Residue Replacements in an Antibody Fv Against a Suppressor of Fused Domain Protein from Nocardia

The target was a suppressor of fused domain protein from Nocardia; the sequence used may be one domain of it. The binder was an antibody Fv, a heavy and a light variable domain. Every structure and outcome here was computed, not measured: each verdict on binding is a prediction drawn from a modelled interface.

Target sequence: MTTGVRSQNLTTDLPQEFVVSALPDQRDEAAYLLHVVADRVVVGGRGYEYGRGYINIEPLIPGSGIEFLLAWTHPYTEEGFDLYRDEHDEPALRYITLIPATRAEFEFARDRDDPLPLLELWESHETHLLDIYRSSAV

Starting design: VH: EVKLVESGGGLVKPGGSLKLSCAASGFTFSDYSMSWVRQTPEKRLEWVATIYSRLNRSYSLDSVKGRFTFFRDNARNTLYLQMSSLRSEDTAMYFCSRRDTETYFDYWGQGTLVTVSS VL: DVLMTQTPLSLPVGLGDQASISCRSSQSLDMEFFSPKLEWYLQKPGQSPKLLIYKASNRFSGVPDRFSGSGSGTDFTLKISRVEAEDLGVYYCFQYDIGSSTFGGGTKLEIK

Here is the predicted structure of the unmutated complex.
């Protein structure tokens, strides 16, 4: 289950659409997480670059461990998903995926000054990134 | 010692095909992402592709999509680049390089020359 | 794709001089919680590129302390405090992005 909100007139080169993917029965959770970032972008007028995110002092969804949203490419889609091209093969829209993560996972990436080791850890552990109520990989 | 050796370059006509290889030794090949980088006759460097070790993905330069196929054989410690529909602008020295999964290209091969000419 | 523009294209210097090379990106490379993935490489004639600086400002192991990198957002600089003959060659900046990485056009450092 994937949902998104498109933002235009940002400071970036292309319009952006923010995407959250979650389990089918977690649609409301996905919409809420997306809304948190969308409100921040609307107020600030700045788009997100990959590697930016949102960190909260407590879980964003009650009963979950999710305190962090990482802006990145989509972890499960094909190479071409993140950049939509128009009928003339020109870039027209960039998708920014918000990956829900725990505070411990955020700190794992921060301790390494790089989100890529966290993405590799998720792949190697087969972490179920669609499940907003999942256990932390660290 | 870490060593990367490219091979398979040569002279080919436009529309032709070549297969490049990069033989790796001195490290656990399956632990590292590997990349192809090319250098044009004008000395411009172009990233061509990264084949990730721990992500189930690879990425490539848009202008080579559909023409170049990238793969790795971890059992043979070898990185491959299958090129087809070659164009004159593909003329370059092709390097393979090891990407530390966190940070940078730490080792490069010597390169193999591909010349695409009528 | 992120366009990387280096200036100058050619930089003649005297030995012992300071040198400064600029790299500008078409998009911000800022990552709120992480250092920007901006790297500097030196290619000497007949050799493969060699890493100098990673994450905009960190010297790679064995790189002399006369090399320093700085910058954020769209503007990055490599400085050499006292140029030596072994520093001559072509310098490239590189932005790493999963899926779309780009080199700058190069700056040739040469003796005037």
């Amino acid at each position: 289950m994937t949902t998104g909100v498109r933002s235009q007139n940002l400071t970036t080169d292309l319009p952006q659409e923010f995407v959250v993917s979650a389990l089918p029965d977690q649609r409301d959770e996905a919409a809420y997480l997306l809304h948190v970032v969308a409100d921040r972008v609307v107020v600030g007028g700045r788009g997100y670059e990959y590697g930016r995110g949102y960190i909260n002092i407590e879980p964003l969804i009650p009963g979950s461990g999710i305190e962090f949203l990482l802006a990145w490419t989509h972890p499960y889609t094909e190479e071409g998903f993140d950049l939509y091209r128009d009928e003339h093969d020109e870039p027209a829209l960039r998708y920014i995926t918000l990956i829900p993560a725990t505070r411990a996972e955020f700190e794992f990436a921060r301790d390494r000054d790089d989100p890529l080791p966290l993405l590799e850890l998720w792949e190697s552990h087969e972490t179920h990134l669609l499940d907003i109520y999942r256990s932390s990989a660290v | 010692e870490v060593k990367l050796v490219e091979s398979g370059g040569g002279l080919v006509k436009p529309g032709g095909s070549l297969k490049l290889s990069c033989a790796a030794s001195g490290f656990t090949f399956s632990d590292y992402s590997m990349s192809w980088v090319r250098q044009t006759p004008e000395k411009r460097l172009e990233w061509v592709a990264t084949i990730y070790s721990r992500l189930n993905r690879s990425y490539s330069l848009d202008s080579v999509k559909g023409r170049f196929t990238f793969f790795r054989d971890n059992a043979r410690n070898t990185l491959y680049l299958q090129m087809s529909s070659l164009r004159s602008e593909d003329t370059a020295m092709y390097f393979c390089s090891r990407r530390d999964t966190e940070t940078y290209f730490d080792y490069w091969g010597q390169g193999t020359l591909v010349t695409v000419s009528s | 794709d992120v366009l990387m523009t280096q200036t100058p294209l050619s930089l003649p210097v005297g030995l012992g001089d300071q040198a400064s090379i600029s790299c500008r990106s078409s998009q911000s490379l800022d990552m709120e919680f992480f250092s920007p993935k901006l790297e500097w490489y030196l290619q000497k004639p007949g050799q493969s590129p060699k890493l100098l600086i990673y994450k905009a400002s960190n010297r790679f192991s064995g790189v002399p302390d006369r090399f320093s990198g700085s910058g954020s957002g769209t503007d990055f600089t490599l400085k050499i405090s006292r140029v030596e003959a072994e520093d001559l060659g072509v310098y490239y900046c590189f932005q790493y992005d999963i899926g779309s990485s780009t080199f700058g056009g190069g700056t040739k450092l040469e003796i005037k």

Binder residues carry the prefix H: or L: and are numbered sequentially along each chain; residues without a prefix belong to the target. The site combined acidic residues (Glu79, Asp113, Asp114, Glu120, Glu123), basic ones (Arg40, Arg85, Arg110) and a nonpolar area around Ile55, Phe68, Phe106 and Leu116. In the starting model, CDR-H2 lay along Glu79, Leu119, Glu120 and Glu123, while CDR-L1 supplied L:Phe33 to the nonpolar area and L:Phe34 to the surface around Ala109 and Pro115. Each trial below was applied to the running best, which at first was the starting design.

In terms of binding, trial 1, H:Thr101→Ala + L:Phe34→Thr, was predicted to be a large step backward from the running best, which stayed unchanged. L:Phe34, in CDR-L1, had packed against Ala109, Arg110, Asp113, Asp114 and Pro115; H:Thr101, in CDR-H3, had made only marginal contact with Asp114. The new model gave no reliable placement. Loss of the large aromatic ring may have contributed, though the two replacements were not separated.

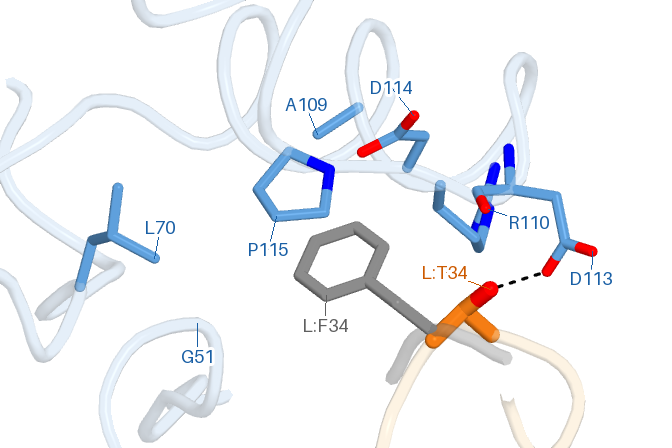
Close-up of L:Phe34→Thr, with the old side chain in gray, the new one in orange and target residues in blue, including Ala109, Arg110, Asp113 and Pro115. Each close-up shows one of several predicted models, with close polar atoms joined by dashes; some don't hold up in repeat predictions, and the text doesn't count them.

Applied to the running best, trial 2, L:Glu32→Tyr, was predicted to disfavor binding strongly, and it was not carried forward. In CDR-L1, L:Glu32 had formed a salt bridge with Arg40 and packed on Arg52. No trustworthy pose remained for the tyrosine. Because this was a single replacement, the result belongs to it; the loss of a negative charge beside two arginines is a plausible reason.

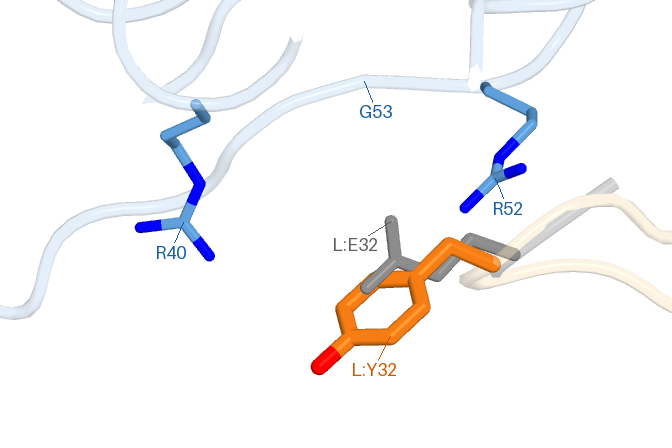
Close-up of L:Glu32→Tyr with target residues Arg40, Arg52 and Gly53.

In trial 3, H:Arg57→Tyr + L:Glu32→Met likely disfavored complex formation, by a large predicted margin, and the running best stood. H:Arg57, in CDR-H2, had used its side chain to hydrogen-bond the backbone of His74 and Thr77, and L:Glu32 had paired with Arg40. Neither contact could be traced in a dependable model afterward. Both replacements removed a charge, which may have mattered, but their shares cannot be divided.

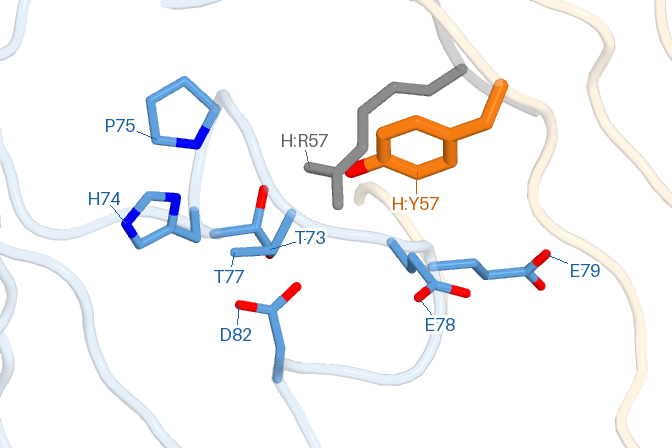
Close-up of H:Arg57→Tyr, laid onto the earlier design's pose, with target residues His74, Thr77, Glu79 and Asp82.

In terms of binding, trial 4, H:Ser58→Lys + H:Tyr59→Arg + L:Met31→Thr + L:Ser35→Arg, was predicted to be a large step backward, and the running best was kept. Before the change, H:Tyr59 had packed on Glu79, L:Met31 on Gly51, Trp72 and Pro115, and L:Ser35 had hydrogen-bonded Asp113; H:Ser58 had hardly met Glu79. The variant's placement was too uncertain to read, so no single replacement can be blamed.

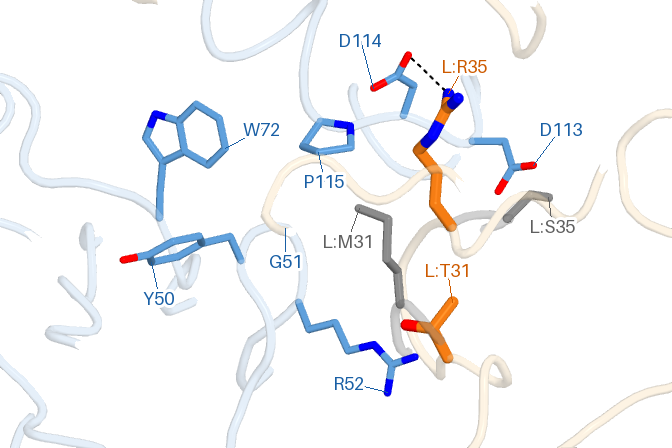
Close-up of L:Met31→Thr and L:Ser35→Arg with target residues Gly51, Trp72, Asp113 and Pro115.

Applied to the running best, trial 5, H:Arg54→Pro + H:Arg57→Lys, was predicted to disfavor binding, and it was set aside. In CDR-H2, H:Pro54 still packed on Glu120, and H:Lys57 kept a hydrogen bond to the His74 backbone while gaining a salt bridge with Asp82. The neighboring H:Leu55 lost its packing on Leu119 and Glu120, and H:Asn56 its backbone hydrogen bond to Glu123. Those losses may explain the result, without showing which replacement caused them.

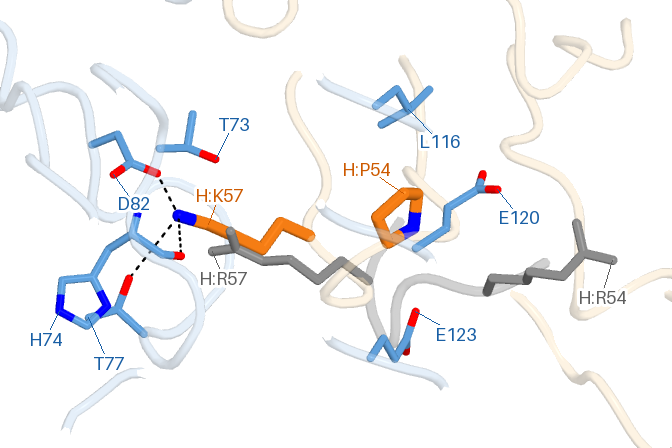
Close-up of H:Arg57→Lys and H:Arg54→Pro with target residues His74, Asp82, Glu120 and Glu123.

In trial 6, H:Arg54→Tyr + L:Ile98→Val likely disfavored complex formation, by a plain predicted margin, and the running best stayed in place. H:Tyr54 reached more of the target than arginine had, packing on Leu116, Leu119, Glu120 and Glu123. In CDR-L3, the smaller L:Val98 kept Trp72 but lost Leu116. H:Leu55 and H:Asn56 again lost their contacts, which may have outweighed the tyrosine's gains.

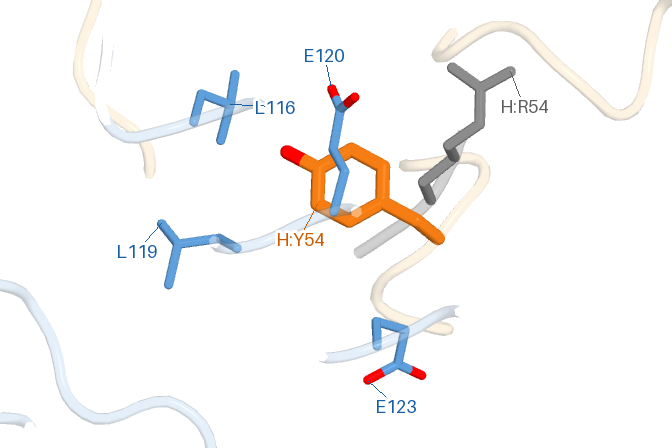
Close-up of H:Arg54→Tyr with target residues Leu116, Leu119, Glu120 and Glu123.

In terms of binding, trial 7, L:Phe34→Ser, was predicted to be a large step backward from the running best, which did not change. The phenylalanine had packed on Ala109, Arg110, Asp113, Asp114 and Pro115; with serine, no dependable pose was found. Nothing else was altered, so the drop follows from this position, probably because serine is too small and polar to replace the ring.

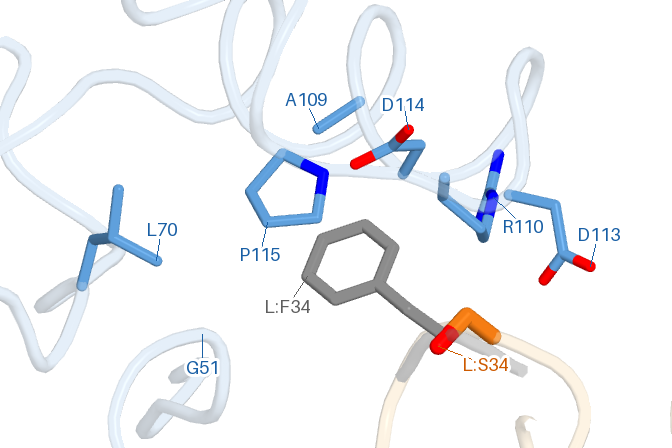
Close-up of L:Phe34→Ser with target residues Ala109, Arg110, Asp113, Asp114 and Pro115.

Applied to the running best, trial 8, H:Arg54→Phe + L:Phe33→Tyr, was predicted to be binding-neutral, and the earlier design was retained. H:Phe54 packed on Leu116 as well as Glu120. L:Tyr33 kept Ile55, Phe106 and the backbone hydrogen bond to Arg110, but lost packing on Gly53 and Phe68. H:Arg57 gained a salt bridge with Asp82, while H:Leu55 and H:Asn56 lost their contacts. Gains and losses may have offset one another.

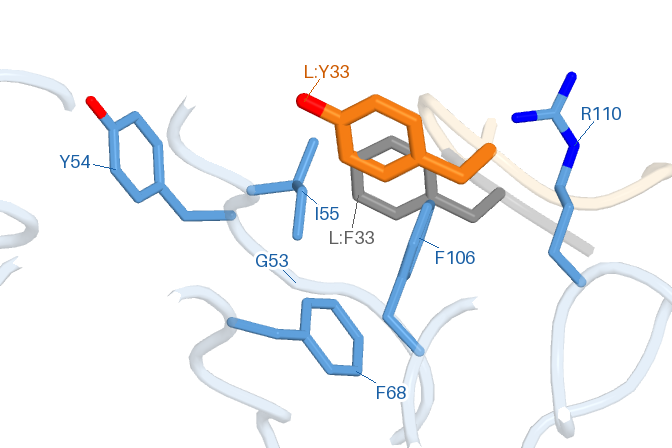
Close-up of L:Phe33→Tyr with target residues Gly53, Ile55, Phe68, Phe106 and Arg110.

In trial 9, H:Asn56→Arg + L:Gly99→Thr likely favored complex formation, by a plain predicted margin, and became the running best. In CDR-H2, H:Arg56 exchanged asparagine's backbone hydrogen bond to Glu123 for a salt bridge and packing on the same residue. In CDR-L3, L:Thr99 packed on Tyr50, where glycine had made no steady contact. Opposite charges at Glu123 offer a likely reason, though threonine may have helped.

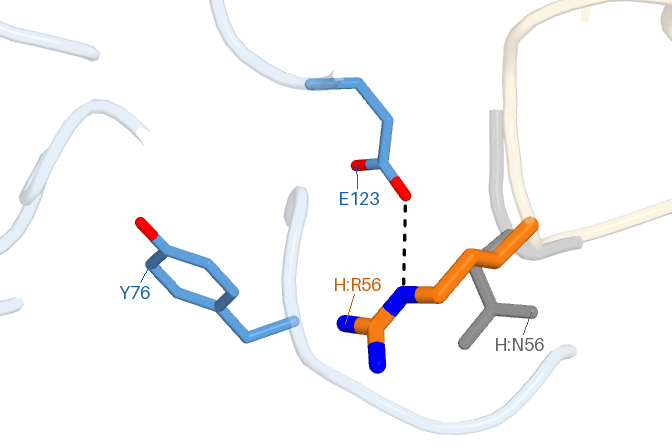
Close-up of H:Asn56→Arg with target residues Tyr76 and Glu123.

In terms of binding, trial 10, H:Arg57→Lys + H:Ser58→Ile + L:Asp97→Asn + L:Ser100→Arg, was predicted to be an improvement over the running best, and it was carried forward. H:Lys57 kept side-chain hydrogen bonds to the backbone of His74 and Thr77 and the salt bridge with Asp82. L:Arg100, in CDR-L3, gained a salt bridge with Glu49, despite lying near the like-charged Arg94. H:Ile58 and L:Asn97 made as little contact as their predecessors. The new charge pair may have helped, but the four were not tested apart.

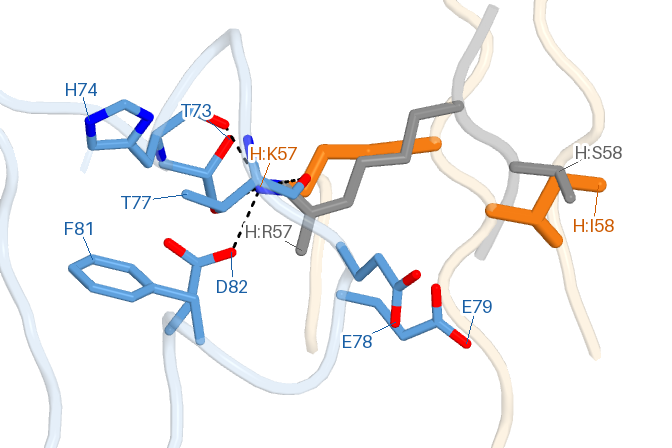
Close-up of H:Arg57→Lys and H:Ser58→Ile with target residues His74, Thr77, Glu79 and Asp82.

Applied to the running best, trial 11, H:Ser53→Gln + H:Leu55→Gly, was predicted to disfavor binding strongly, and it was dropped. H:Gln53 gained a hydrogen bond to Glu120, but H:Gly55 lost leucine's packing on Leu119, Glu120 and Glu123. H:Arg54 moved from Glu120 to Glu123 and Glu126, and H:Arg56 lost its salt bridge with Glu123. Removing the leucine side chain is the likelier cause, since glutamine added contact.

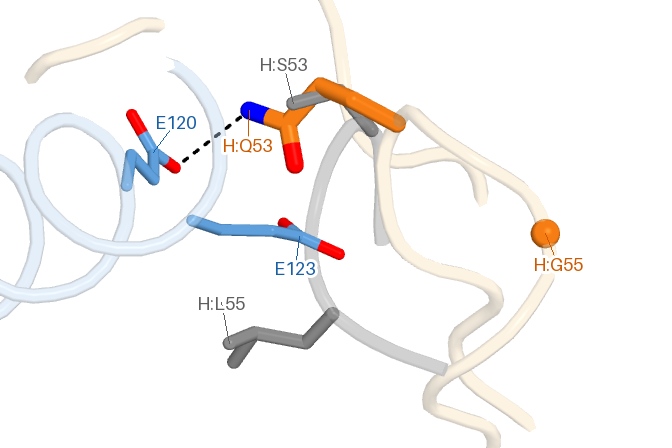
Close-up of H:Leu55→Gly and H:Ser53→Gln, with the old binder laid onto the new pose and target residues Glu120 and Glu123.

In trial 12, L:Phe34→Ala + L:Ser35→Met likely disfavored complex formation, by a plain predicted margin, and the running best held. L:Ala34 kept only the packing on Asp113. L:Met35 packed on Asp113 but lost both hydrogen bonds that serine had made to it, one from its backbone and one from its side chain. Less aromatic surface and less hydrogen bonding both fit the result, in unknown proportion.

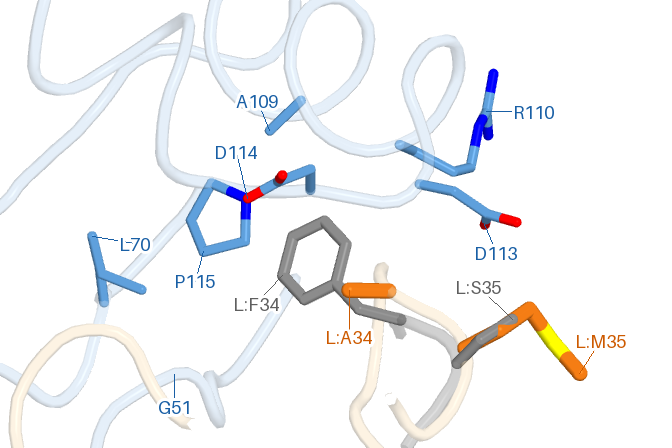
Close-up of L:Phe34→Ala and L:Ser35→Met with target residues Ala109, Arg110, Asp113 and Pro115.

In terms of binding, trial 13, H:Ser53→Arg + H:Tyr59→Arg + H:Glu102→Pro + L:Ile98→Leu, was predicted to be a step backward from the running best, which was kept. H:Arg53 gained a salt bridge with Glu120, and L:Leu98 added Leu116 to its packing on Trp72. Against that, H:Arg59 lost tyrosine's packing on Thr73 and Glu79, H:Pro102 lost glutamate's packing on Leu116, and L:Arg100 lost its salt bridge with Glu49. Together the losses may have prevailed.

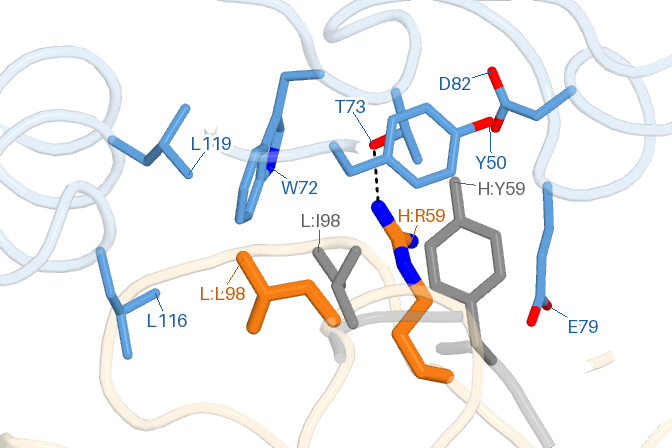
Close-up of L:Ile98→Leu and H:Tyr59→Arg with target residues Trp72, Thr73, Glu79 and Leu116.

Applied to the running best, trial 14, H:Tyr59→Gln + L:Ser28→Ile, was predicted to disfavor binding strongly, and it was not adopted. H:Gln59 hydrogen-bonded Thr73 but lost tyrosine's packing on Thr73 and Glu79 and its hydrogen bond to Asp82. L:Ile28 remained a marginal contact near Arg46. The salt bridge between H:Asp62 and Arg85 also disappeared. Loss of the aromatic ring may be part of the cause, but the contacts do not fully account for so large a drop.

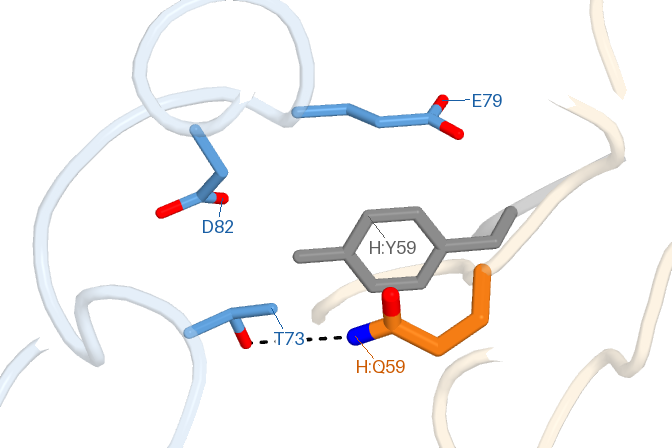
Close-up of H:Tyr59→Gln with target residues Thr73, Glu79 and Asp82.

In trial 15, L:Met31→Asn likely favored complex formation, by a plain predicted margin, and became the running best. Methionine had packed on Gly51 and Pro115; the asparagine side chain instead hydrogen-bonded the backbone of Gly51. As the only replacement, it earns the predicted gain, perhaps because its polar group suits exposed backbone there. Elsewhere contacts were both won and lost, including the H:Asp62 salt bridge with Arg85.

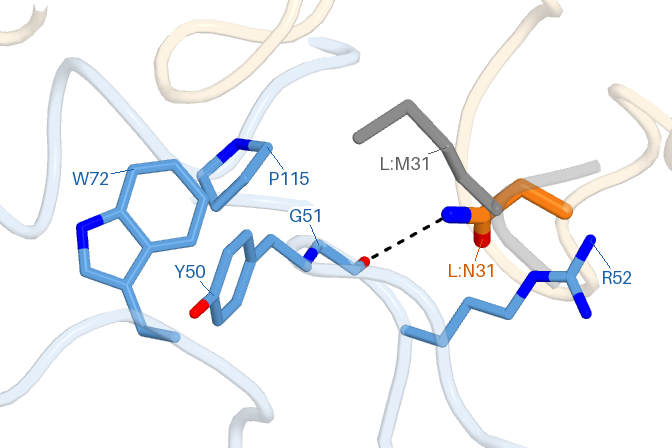
Close-up of L:Met31→Asn with target residues Gly51, Arg52, Trp72 and Pro115.

In terms of binding, trial 16, H:Thr103→Tyr + L:Tyr96→Phe, was predicted to be an improvement over the running best, and it was carried forward. Neither original residue had made steady contact. H:Tyr103, in CDR-H3, now packed on Asp114, and L:Phe96, in CDR-L3, on Leu116. The H:Asp62 salt bridge with Arg85 returned, while H:Lys57 lost its pairing with Asp82. Added aromatic contact is a reasonable explanation, shared between the two.

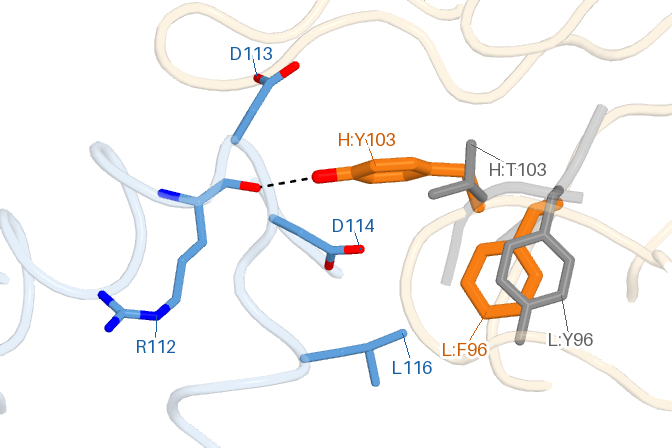
Close-up of H:Thr103→Tyr and L:Tyr96→Phe with target residues Asp113, Asp114 and Leu116.

Applied to the running best, trial 17, H:Lys57→Thr + L:Thr99→Val, was predicted to disfavor binding strongly, and the running best was unchanged. L:Val99 kept Tyr50 and added packing on Trp72 and Thr73. H:Thr57, however, had no steady contact, where lysine had hydrogen-bonded the backbone of His74 and Thr77 and packed on Glu79. The shorter, uncharged side chain probably accounts for much of the drop.

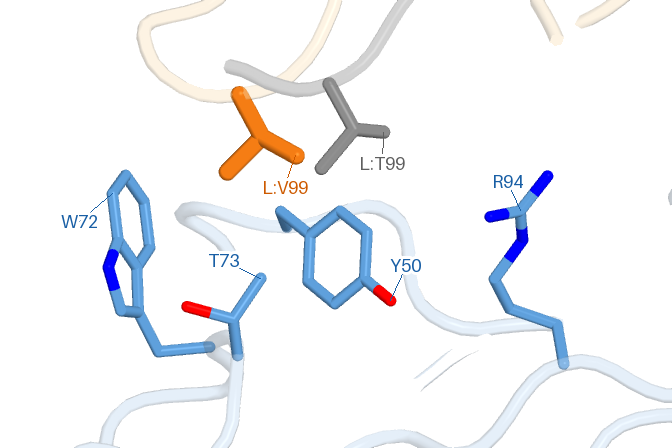
Close-up of L:Thr99→Val with target residues Tyr50, Trp72, Thr73 and Arg94.

The overall best was therefore the design from trial 16, predicted to bind far better than the start.

Final design: VH: EVKLVESGGGLVKPGGSLKLSCAASGFTFSDYSMSWVRQTPEKRLEWVATIYSRLRKIYSLDSVKGRFTFFRDNARNTLYLQMSSLRSEDTAMYFCSRRDTEYYFDYWGQGTLVTVSS VL: DVLMTQTPLSLPVGLGDQASISCRSSQSLDNEFFSPKLEWYLQKPGQSPKLLIYKASNRFSGVPDRFSGSGSGTDFTLKISRVEAEDLGVYYCFQFNITRSTFGGGTKLEIK

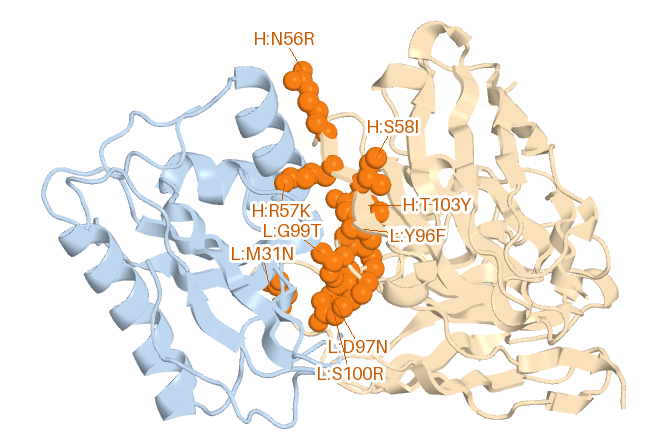
The whole final complex, with the target in pale blue, the binder in pale orange and the side chains that differ from the start as orange spheres.

Taken together, the predictions favor a binder that answers this target's acidic surface with basic side chains and its nonpolar areas with aromatic or aliphatic ones. At H:57, a long, positively charged side chain is favored: arginine and lysine both reached the His74 and Thr77 backbone, whereas tyrosine and threonine appeared only in strongly disfavored pairs. Arginine at H:56 suits Glu123, and arginine at L:100 suits Glu49, though each arrived with other replacements.

L:34 calls for phenylalanine; serine alone was strongly disfavored, and threonine and alanine fared poorly in combinations. L:33 also favors an aromatic residue, with tyrosine tolerated in a neutral pair. Leucine at H:55 and tyrosine at H:59 are best kept, although their replacements were never tested alone. Aromatic residues at H:103 and L:96 are favored as a pair.

Among polar positions, asparagine at L:31 has the clearest support, as a single replacement. Serine at L:35 is worth keeping for its hydrogen bonds to Asp113. Glutamate at L:32 should also stay, since tyrosine alone was strongly disfavored, even though the final model shows no clear contact for it. What to avoid is trimming L:Phe34, removing the charge at H:57, or judging a replacement by its new contacts alone: several variants gained contacts and were still predicted to bind worse.